Biochemist: The target is a DUF3426 domain-containing protein from unclassified Candidatus Omnitrophota.

Target sequence: MDFESFPDIENFQKLPHQVLIKGGVPSYESGKGAELRGIVINNIGNQIGQLRVHLVLFDENRIPVFSTSAVPEPSVLPQGGIGAFMFELKDYPKAIEDHYLYTSWRFQDE

Starting nanobody, numbered sequentially along the chain: QVQLQESGGGLVQPGGSLRLSCAASGRDFSDYDMGWFRQAPGKGREFVASIGAIDGSTDYTDSVKGRFTISRDNAKNTMYLQMNNLKPEDTATYYCARWKIFLSSGKLKLEVHWGQGTQVTVSS

Predicted structure:
């Protein structure tokens, strides 16, 4: 796995004025498969847009085996703004061994 | 319909303590994640602390870890922020917020409510 492609969210949370991810713990509901929900917080200082949350799933050998992304609702966040995201993994054939979340975004004029 | 009312702000000396409260009106208080944000003059609003609805998990921005404690009392519809060892850089308007994520007609929805803010000033 190329760590340059999957930034460590905990290191981002150590820096002030970051886009933060809260939640994002996989859960299972009978008959629905796995899902993963959470929020993003714009702690950067300016409005951001083109916002996506990226999910990477890993197997027991820490090899990335699946990736996807979602656009939070709302997808344009002012400073201190909150957006929601969800991933539904209905057809994923295995239990989730490990996962990683990160964001992509751009500053956007208000 | 739903209102969040902060209280407990004030003027305090460095090293002092304050306890903020956020009282929510309405039912289903226990369904919401909650948190505190703050905004200093001339700066943007920043995250301070959060507490989860389901598992009560807490999270804090690094500058307040070990000094601030978030808690909630679902029977009283109230969230708290205990602030110890206050520093001048903690001076800000503090806002409570609550949020929840749900599906409505198959679409992801985010409900967010903000309080009006309470002033905390740390000065000699």
């Amino acid at each position: 796995m190329d760590f340059e492609s999957f930034p460590d969210i905990e290191n981002f949370q150590k820096l002030p004025h970051q886009v933060l991810i809260k939640g994002g713990v996989p859960s299972y509901e009978s008959g629905k498969g796995a899902e993963l929900r959470g929020i993003v917080i714009n702690n950067i200082g300016n409005q951001i847009g083109q916002l996506r949350v990226h999910l990477v799933l890993f197997d027991e050998n820490r090899i990335p085996v699946f990736s996807t992304s979602a656009v939070p609702e709302p997808s344009v966040l002012p400073q201190g703004g909150i957006g929601a995201f969800m991933f539904e993994l209905k057809d994923y054939p295995k239990a989730i061994e490990d996962h990683y979340l990160y964001t992509s975004w751009r500053f956007q004029d208000e | 319909q739903v209102q969040l009312q902060e209280s407990g702000g004030g003027l305090v000396q460095p090293g002092g303590s304050l306890r903020l409260s956020c009282a929510a009106s309405g039912r289903d208080f226990s369904d919401y994640d909650m948190g505190w944000f703050r905004q200093a003059p001339g700066k943007g609003r920043e995250f301070v602390a959060s507490i989860g609805a389901i598992d009560g998990s807490t999270d804090y921005t690094d500058s307040v870890k070990g000094r601030f404690t978030i808690s909630r009392d679902n029977a009283k519809n109230t969230m708290y922020l205990q602030m110890n060892n206050l520093k001048p850089e903690d001076t800000a308007t503090y806002y409570c917020a609550r949020w929840k994520i749900f599906l409505s007609s198959g679409k992801l929805k985010l409900e967010v409510h903000w309080g009006q803010g309470t002033q905390v000033t740390v000065s000699s």

Structural biologist: Every structure and binding effect discussed here comes from prediction rather than measurement.

Biochemist: The first trial is L108W, in the binder's CDR3. What happens?

Structural biologist: It is predicted to impair binding. Leucine lies along a strand of the target, against A84, F85 and M86. Tryptophan keeps only M86, and the binder's L103 loses its own contact with that methionine. The large ring probably cannot settle where leucine does. The starting design remains the parent, the best so far and the basis for the next change.

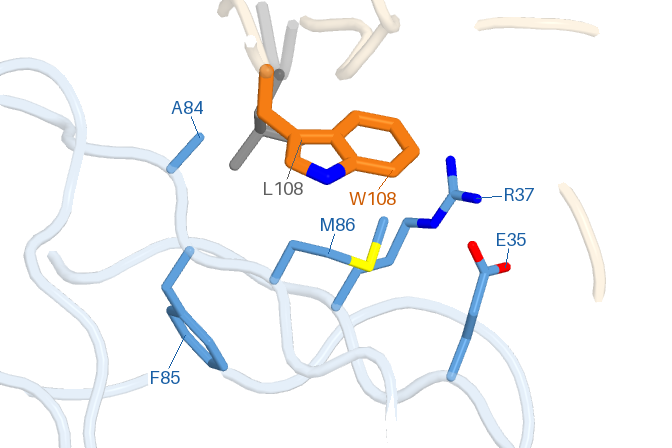
L108W is shown near target A84, F85 and M86, with the old side chain gray, the new one orange and target residues blue. These views use one predicted model apiece and draw its polar contacts as dashes; only those that persist from model to model count as bonds in the text.

Biochemist: What about L108Y?

Structural biologist: That is computed to be unfavorable, so leucine stays. Tyrosine hydrogen-bonds to target E35 and rests against R37 and M86, but gives up A84 and F85, while binder L103 again loses M86. The new polar contact apparently cannot make up for the lost fit along the strand.

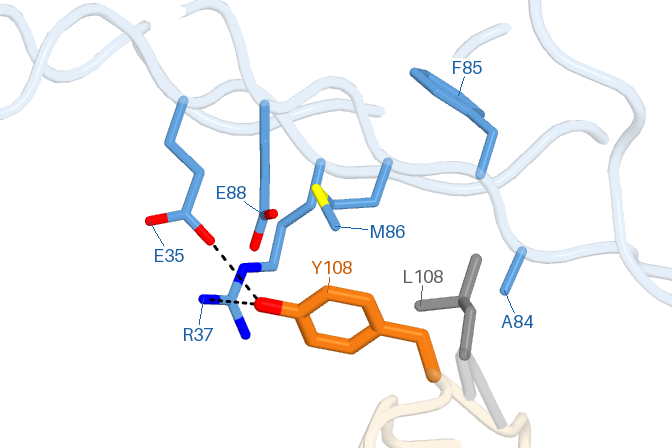
L108Y is shown with target E35, R37, A84, F85 and M86.

Biochemist: How does D59M/L108I fare?

Structural biologist: The pair is predicted to improve binding and becomes the parent. Isoleucine preserves leucine's contacts with target A84, F85 and M86. In CDR2, methionine still lies against target K22 but lacks the aspartate's salt bridge. These contacts don't explain the gain, and neither change can be credited alone.

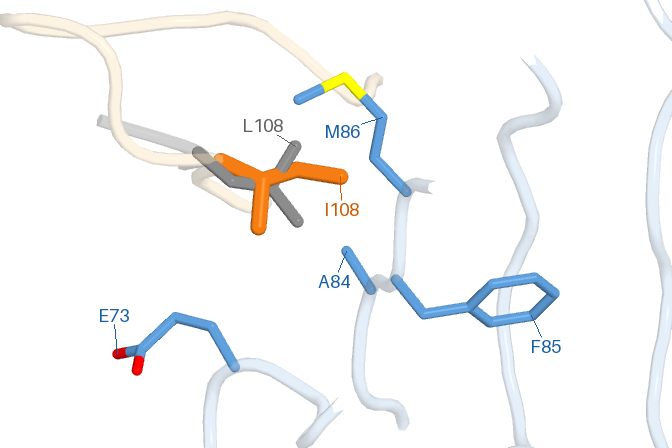
L108I is shown beside target A84, F85 and M86.

Biochemist: And I101Q/F102D, both in CDR3?

Structural biologist: Together they are predicted to impair binding, and both are dropped. I101 touches target R37, G38, I39 and A84. Glutamine keeps R37 and A84, leaves I39, and hydrogen-bonds to the backbone of G38 and F85. Position 102 has no lasting target contact with either residue, and binder M59 picks up target L20. Burying a polar amide may cost more than its hydrogen bonds return, though the aspartate could also affect the loop.

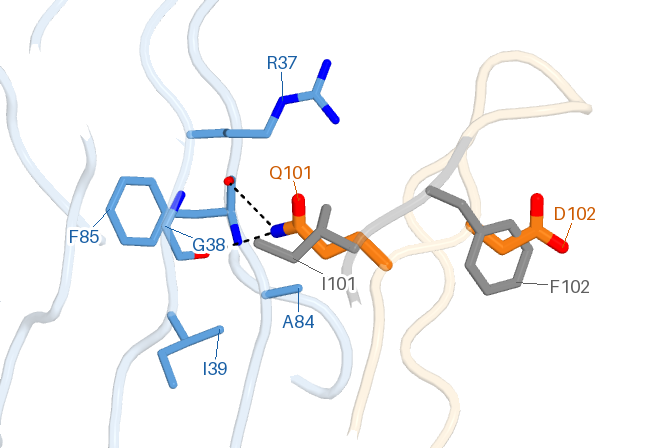
I101Q/F102D is shown with target R37, G38, I39, A84 and F85.

Biochemist: What comes of S50D/L110I?

Structural biologist: This is computed to be favorable, and both changes enter the parent. In CDR2, S50 only grazes target K22, whereas aspartate sits against the lysine and forms a salt bridge. In CDR3, isoleucine keeps leucine's contacts with target I82 and A84 but not G83. The new charge pair is the likelier explanation, although this trial doesn't isolate it.

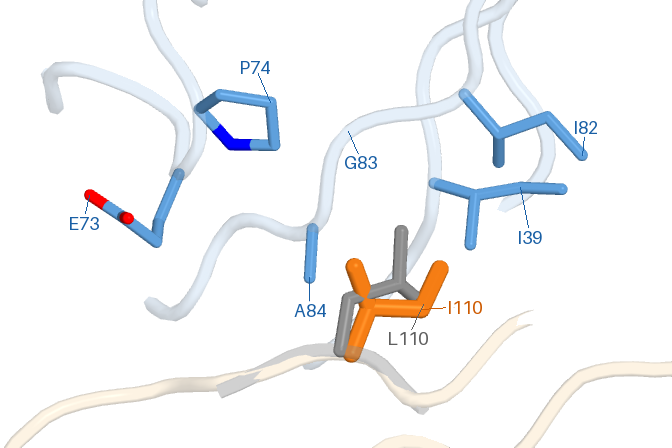
L110I is shown near target I82, G83 and A84.

Biochemist: Does I51W/I101M make a difference?

Structural biologist: Predicted binding is about the same, so the parent stands. Position 51, in CDR2, hardly reaches target K22 with either side chain. Methionine at 101 keeps target G38 and A84 and exchanges I39 for R37, which binder I108 now touches too. Position 101 seems able to accept another flexible, nonpolar residue.

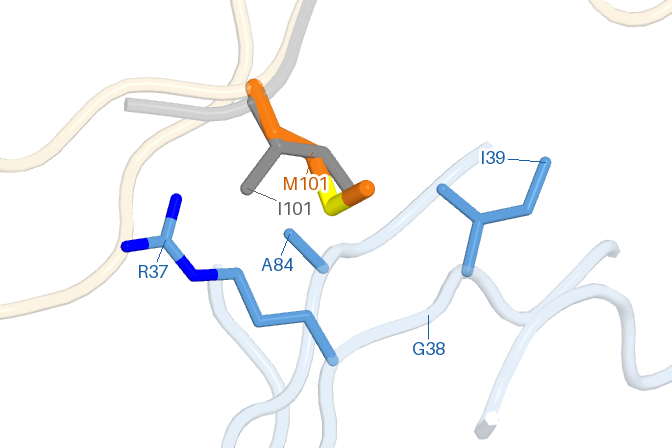
I101M is shown with target R37, G38, I39 and A84.

Biochemist: What does V112I do in CDR3?

Structural biologist: It is computed to be neutral and isn't kept. Valine only brushes target I82, and isoleucine's extra carbon doesn't change that. Elsewhere, binder M59 meets target L20 and binder T61 hydrogen-bonds to target N43, with no evident benefit.

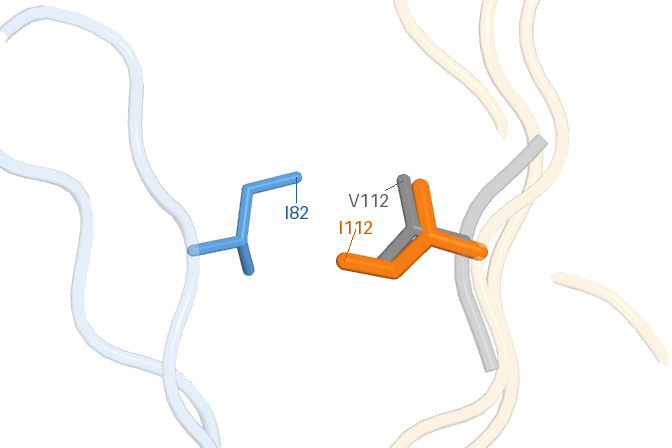
V112I is shown beside target I82.

Biochemist: How about S57T/I110R?

Structural biologist: Those changes are predicted to impair binding, leaving the parent as it is. In CDR2, threonine retains serine's backbone hydrogen bond to target K22, but replaces the other hydrogen bond with packing. Arginine at 110 loses isoleucine's packing against target I82 and A84, instead touching P74 and hydrogen-bonding to the I82 backbone. A long, charged side chain probably suits this nonpolar patch poorly, though S57T may share the cost.

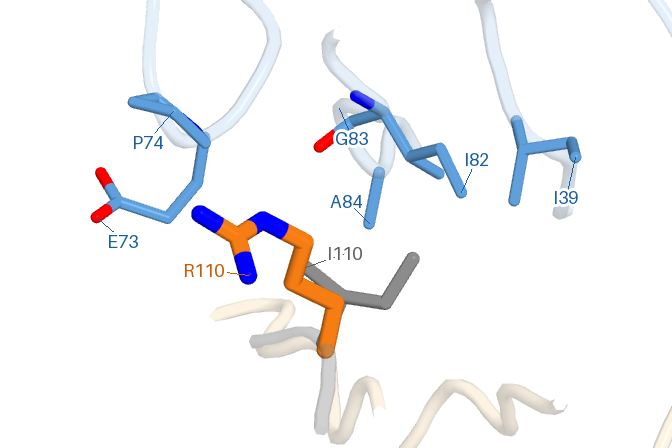
I110R is shown with target P74, I82 and A84.

Biochemist: And I51N alone?

Structural biologist: Binding is predicted to be essentially unchanged, and isoleucine stays. Asparagine, like isoleucine and tryptophan, makes only glancing contact with target K22. Tolerance of such different side chains suggests that position 51 contributes little to the interface.

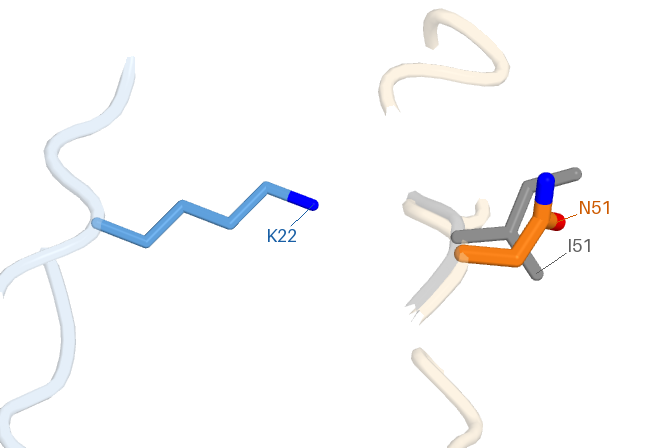
I51N is shown near target K22.

Biochemist: What is the effect of I108R?

Structural biologist: It is computed to be strongly unfavorable and is discarded. Of isoleucine's partners, target A84, F85 and M86, arginine keeps only M86. Binder L103 also loses target R37 and M86, although M59 gains target I21. As with the aromatic residues, a bigger side chain seems to disturb both its own seat and its neighbor's. A positive charge near R37 may add to the penalty.

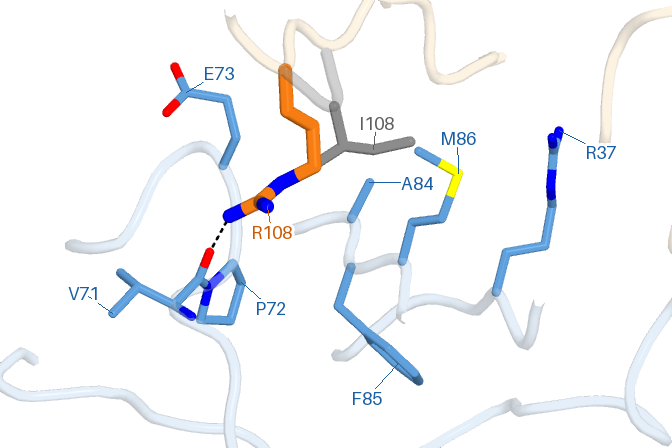
I108R is shown with target R37, A84, F85 and M86.

Biochemist: What about G52S, in CDR2?

Structural biologist: The prediction is for no real change in binding, so glycine remains. Both residues only skim target K22. Binder S57 loses a hydrogen bond to that lysine, while framework G44 gains a backbone hydrogen bond to target Q79. There appears to be room for serine, but no reward.

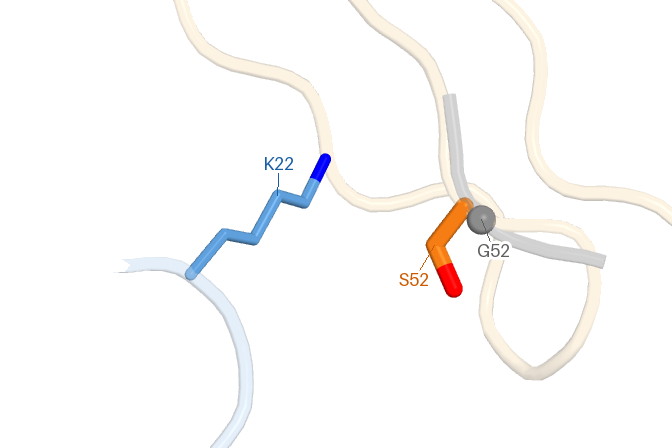
G52S is shown near target K22.

Biochemist: How does I51V/I108L compare with the parent?

Structural biologist: It is computed to be about neutral and isn't carried forward. Valine at 51 stays at the fringe of target K22, and binder M59 gains target L20. Leucine at 108 covers target A84, F85 and M86 just as isoleucine does. The two look interchangeable here, which cautions against crediting L108I for the earlier gain.

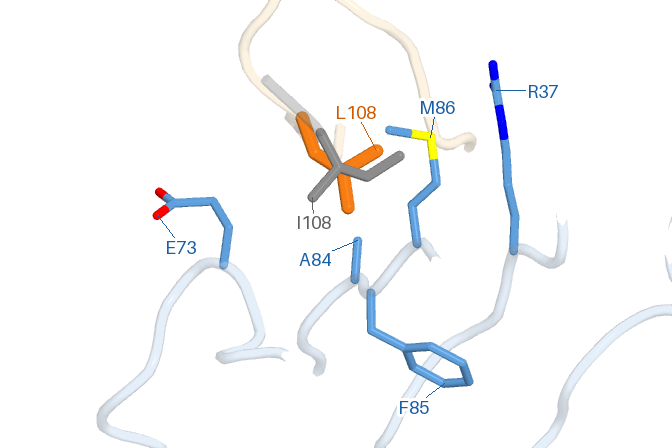
I108L is shown with target A84, F85 and M86.

Biochemist: And D50S/I108F?

Structural biologist: That combination is predicted to impair binding severely, and the parent holds. Serine removes the salt bridge to target K22. Phenylalanine touches target R37 and M86 but abandons A84 and F85, and binder L103 loses R37. Framework R45 gains a backbone hydrogen bond to target Q79. Both changes plausibly hurt, and phenylalanine repeats the pattern of the other rings at 108, but their shares cannot be separated.

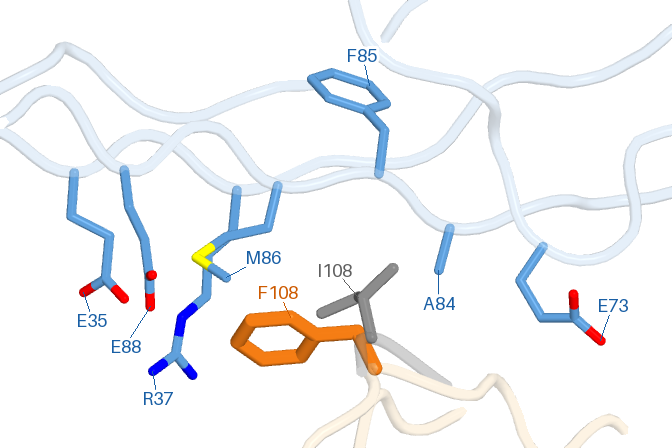
I108F is shown with target R37, A84, F85 and M86.

Biochemist: What happens with M59D, which restores the starting residue?

Structural biologist: It is predicted to improve binding and gives a new parent. Methionine merely rests against target K22, whereas aspartate forms a salt bridge, so D50 and D59 now both engage that lysine. Binder S57 loses its hydrogen bonds to K22, but framework F47 gains contact with it, and binder I110 and V112 settle against target G83 and I82, respectively. This single change shows that aspartate is preferred in this background, probably for its charge. The earlier gain with methionine came alongside L108I and without D50.

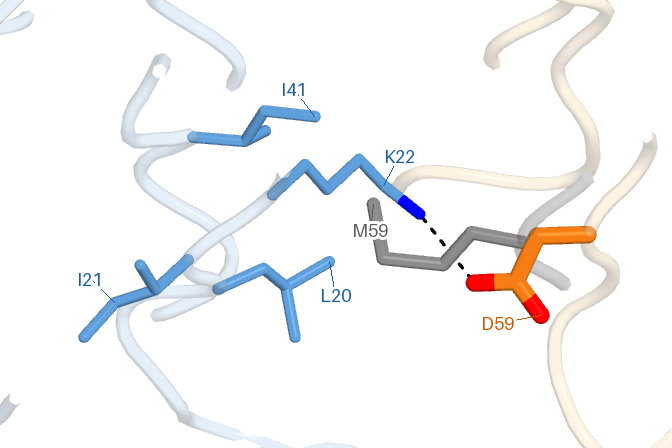
M59D is shown with target L20, K22 and I41.

Biochemist: What of W99I/I110E, both in CDR3?

Structural biologist: They are computed to be highly unfavorable, and neither is kept. Isoleucine at 99 still touches target I39 and I82, but offers much less surface than tryptophan. Glutamate at 110 keeps target I82, G83 and A84 and adds P74, placing a charge among nonpolar residues. In the framework, W114 loses I82, and F47 loses K22 and its backbone hydrogen bond to target N43. Binder S57 regains its bonds to K22, and D59 touches target L20. Lost bulk and a partly buried charge could each be responsible.

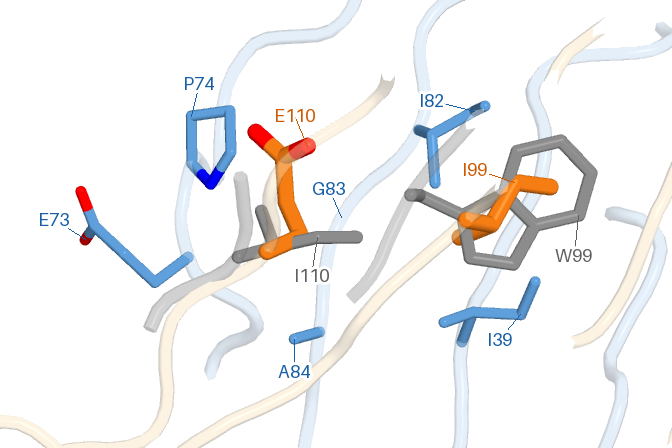
W99I/I110E is shown with target I39, P74, I82, G83 and A84.

Biochemist: How does W99V/K109Y turn out?

Structural biologist: Binding is predicted to be greatly impaired, so the parent is unchanged. Tryptophan spans target I39 and I82, while valine reaches only I39. In CDR3, K109 just grazes target E73 and A84, and tyrosine grazes only A84. With 109 so peripheral, shrinking 99 is the more probable cause, though that is an inference.

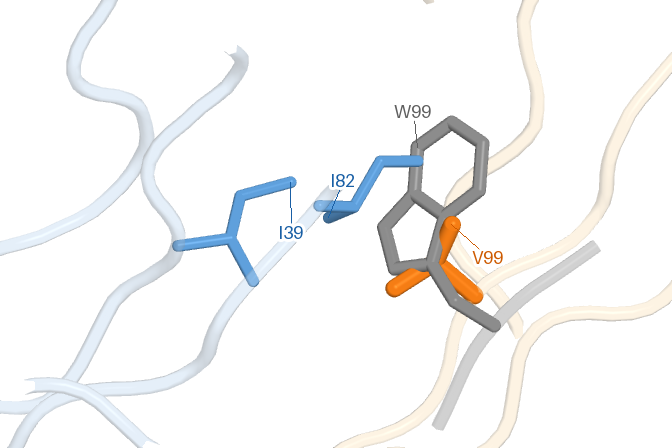
W99V is shown beside target I39 and I82.

Biochemist: And W99Y/G106M?

Structural biologist: This pair is computed to be unfavorable and is set aside. Tyrosine keeps target I39 and I82, but binder W114 loses I82. In CDR3, G106 lightly touches target M86, and methionine makes no persistent contact. The loss is smaller than with the aliphatic replacements at 99, consistent with a ring partly standing in for tryptophan. The accompanying changes differ, however, and replacing glycine may itself strain the loop.

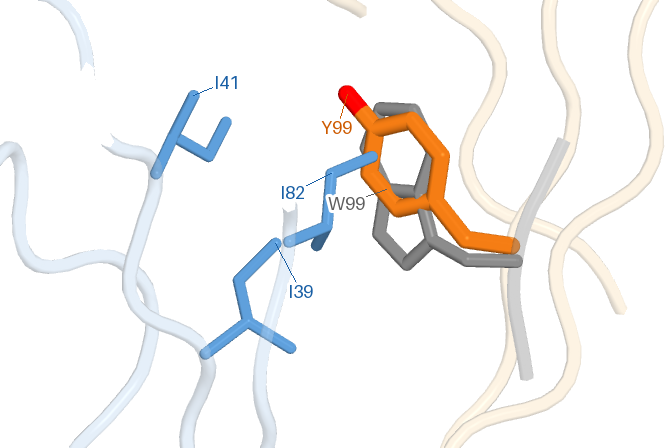
W99Y is shown with target I39, I41 and I82.

Biochemist: What does D59L/L103I do?

Structural biologist: It is predicted to impair binding and isn't adopted. In CDR3, isoleucine at 103 keeps leucine's contacts with target R37 and M86. Leucine at 59 trades the K22 salt bridge for packing. Binder S57 recovers its hydrogen bonds to K22, while F47, I110 and V112 lose the contacts they gained with M59D. That reversal points to the missing aspartate, without clearing L103I.

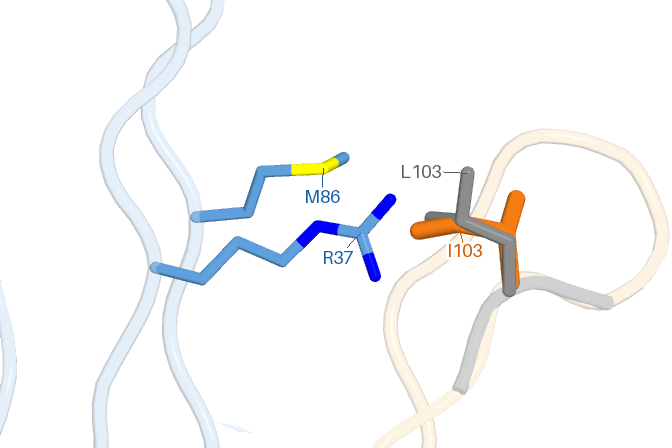
L103I is shown beside target R37 and M86.

Biochemist: Which design is best overall?

Structural biologist: The one reached with M59D, which differs from the start by S50D/L108I/L110I. It is predicted to bind far better than the starting nanobody, and its interface is modelled with confidence.

Final sequence: QVQLQESGGGLVQPGGSLRLSCAASGRDFSDYDMGWFRQAPGKGREFVADIGAIDGSTDYTDSVKGRFTISRDNAKNTMYLQMNNLKPEDTATYYCARWKIFLSSGKIKIEVHWGQGTQVTVSS

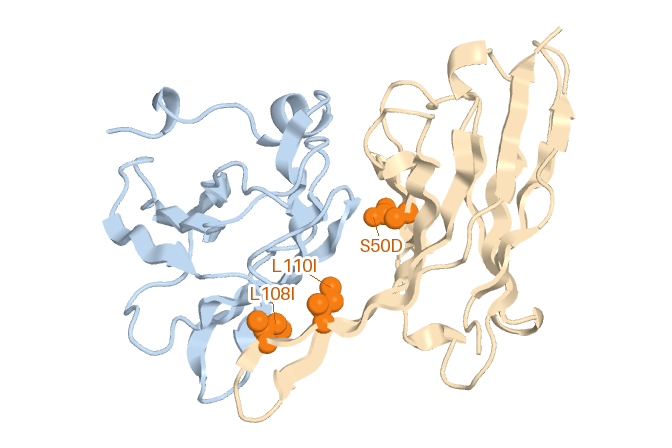
The final complex is shown with the target pale blue, the binder pale orange and side chains that differ from the start as orange spheres.

Biochemist: So what does this target want from a binder?

Structural biologist: The predictions favor nonpolar coverage of its strands, with negative charge beside its K22. Binder D50 and D59 supply that charge, with the most direct evidence for D59. In CDR3, they favor tryptophan at 99 across target I39 and I82, leucine or isoleucine at 108 along A84, F85 and M86, and isoleucine at 110 against I82, G83 and A84. Nonpolar I101 and L103 extend the cover around target R37, and V112 adds to it at I82. Framework F37, F47 and W114, which no trial varies, complete the surface against target L20, I41 and I82.

Positions 51 and 52 offer little with the residues tried. The predictions argue against aromatic rings or arginine at 108 and, less directly because those changes come in pairs, against smaller residues at 99, charges at 110 and glutamine at 101. On these strands, new hydrogen bonds appear to be a poor exchange for a close nonpolar fit.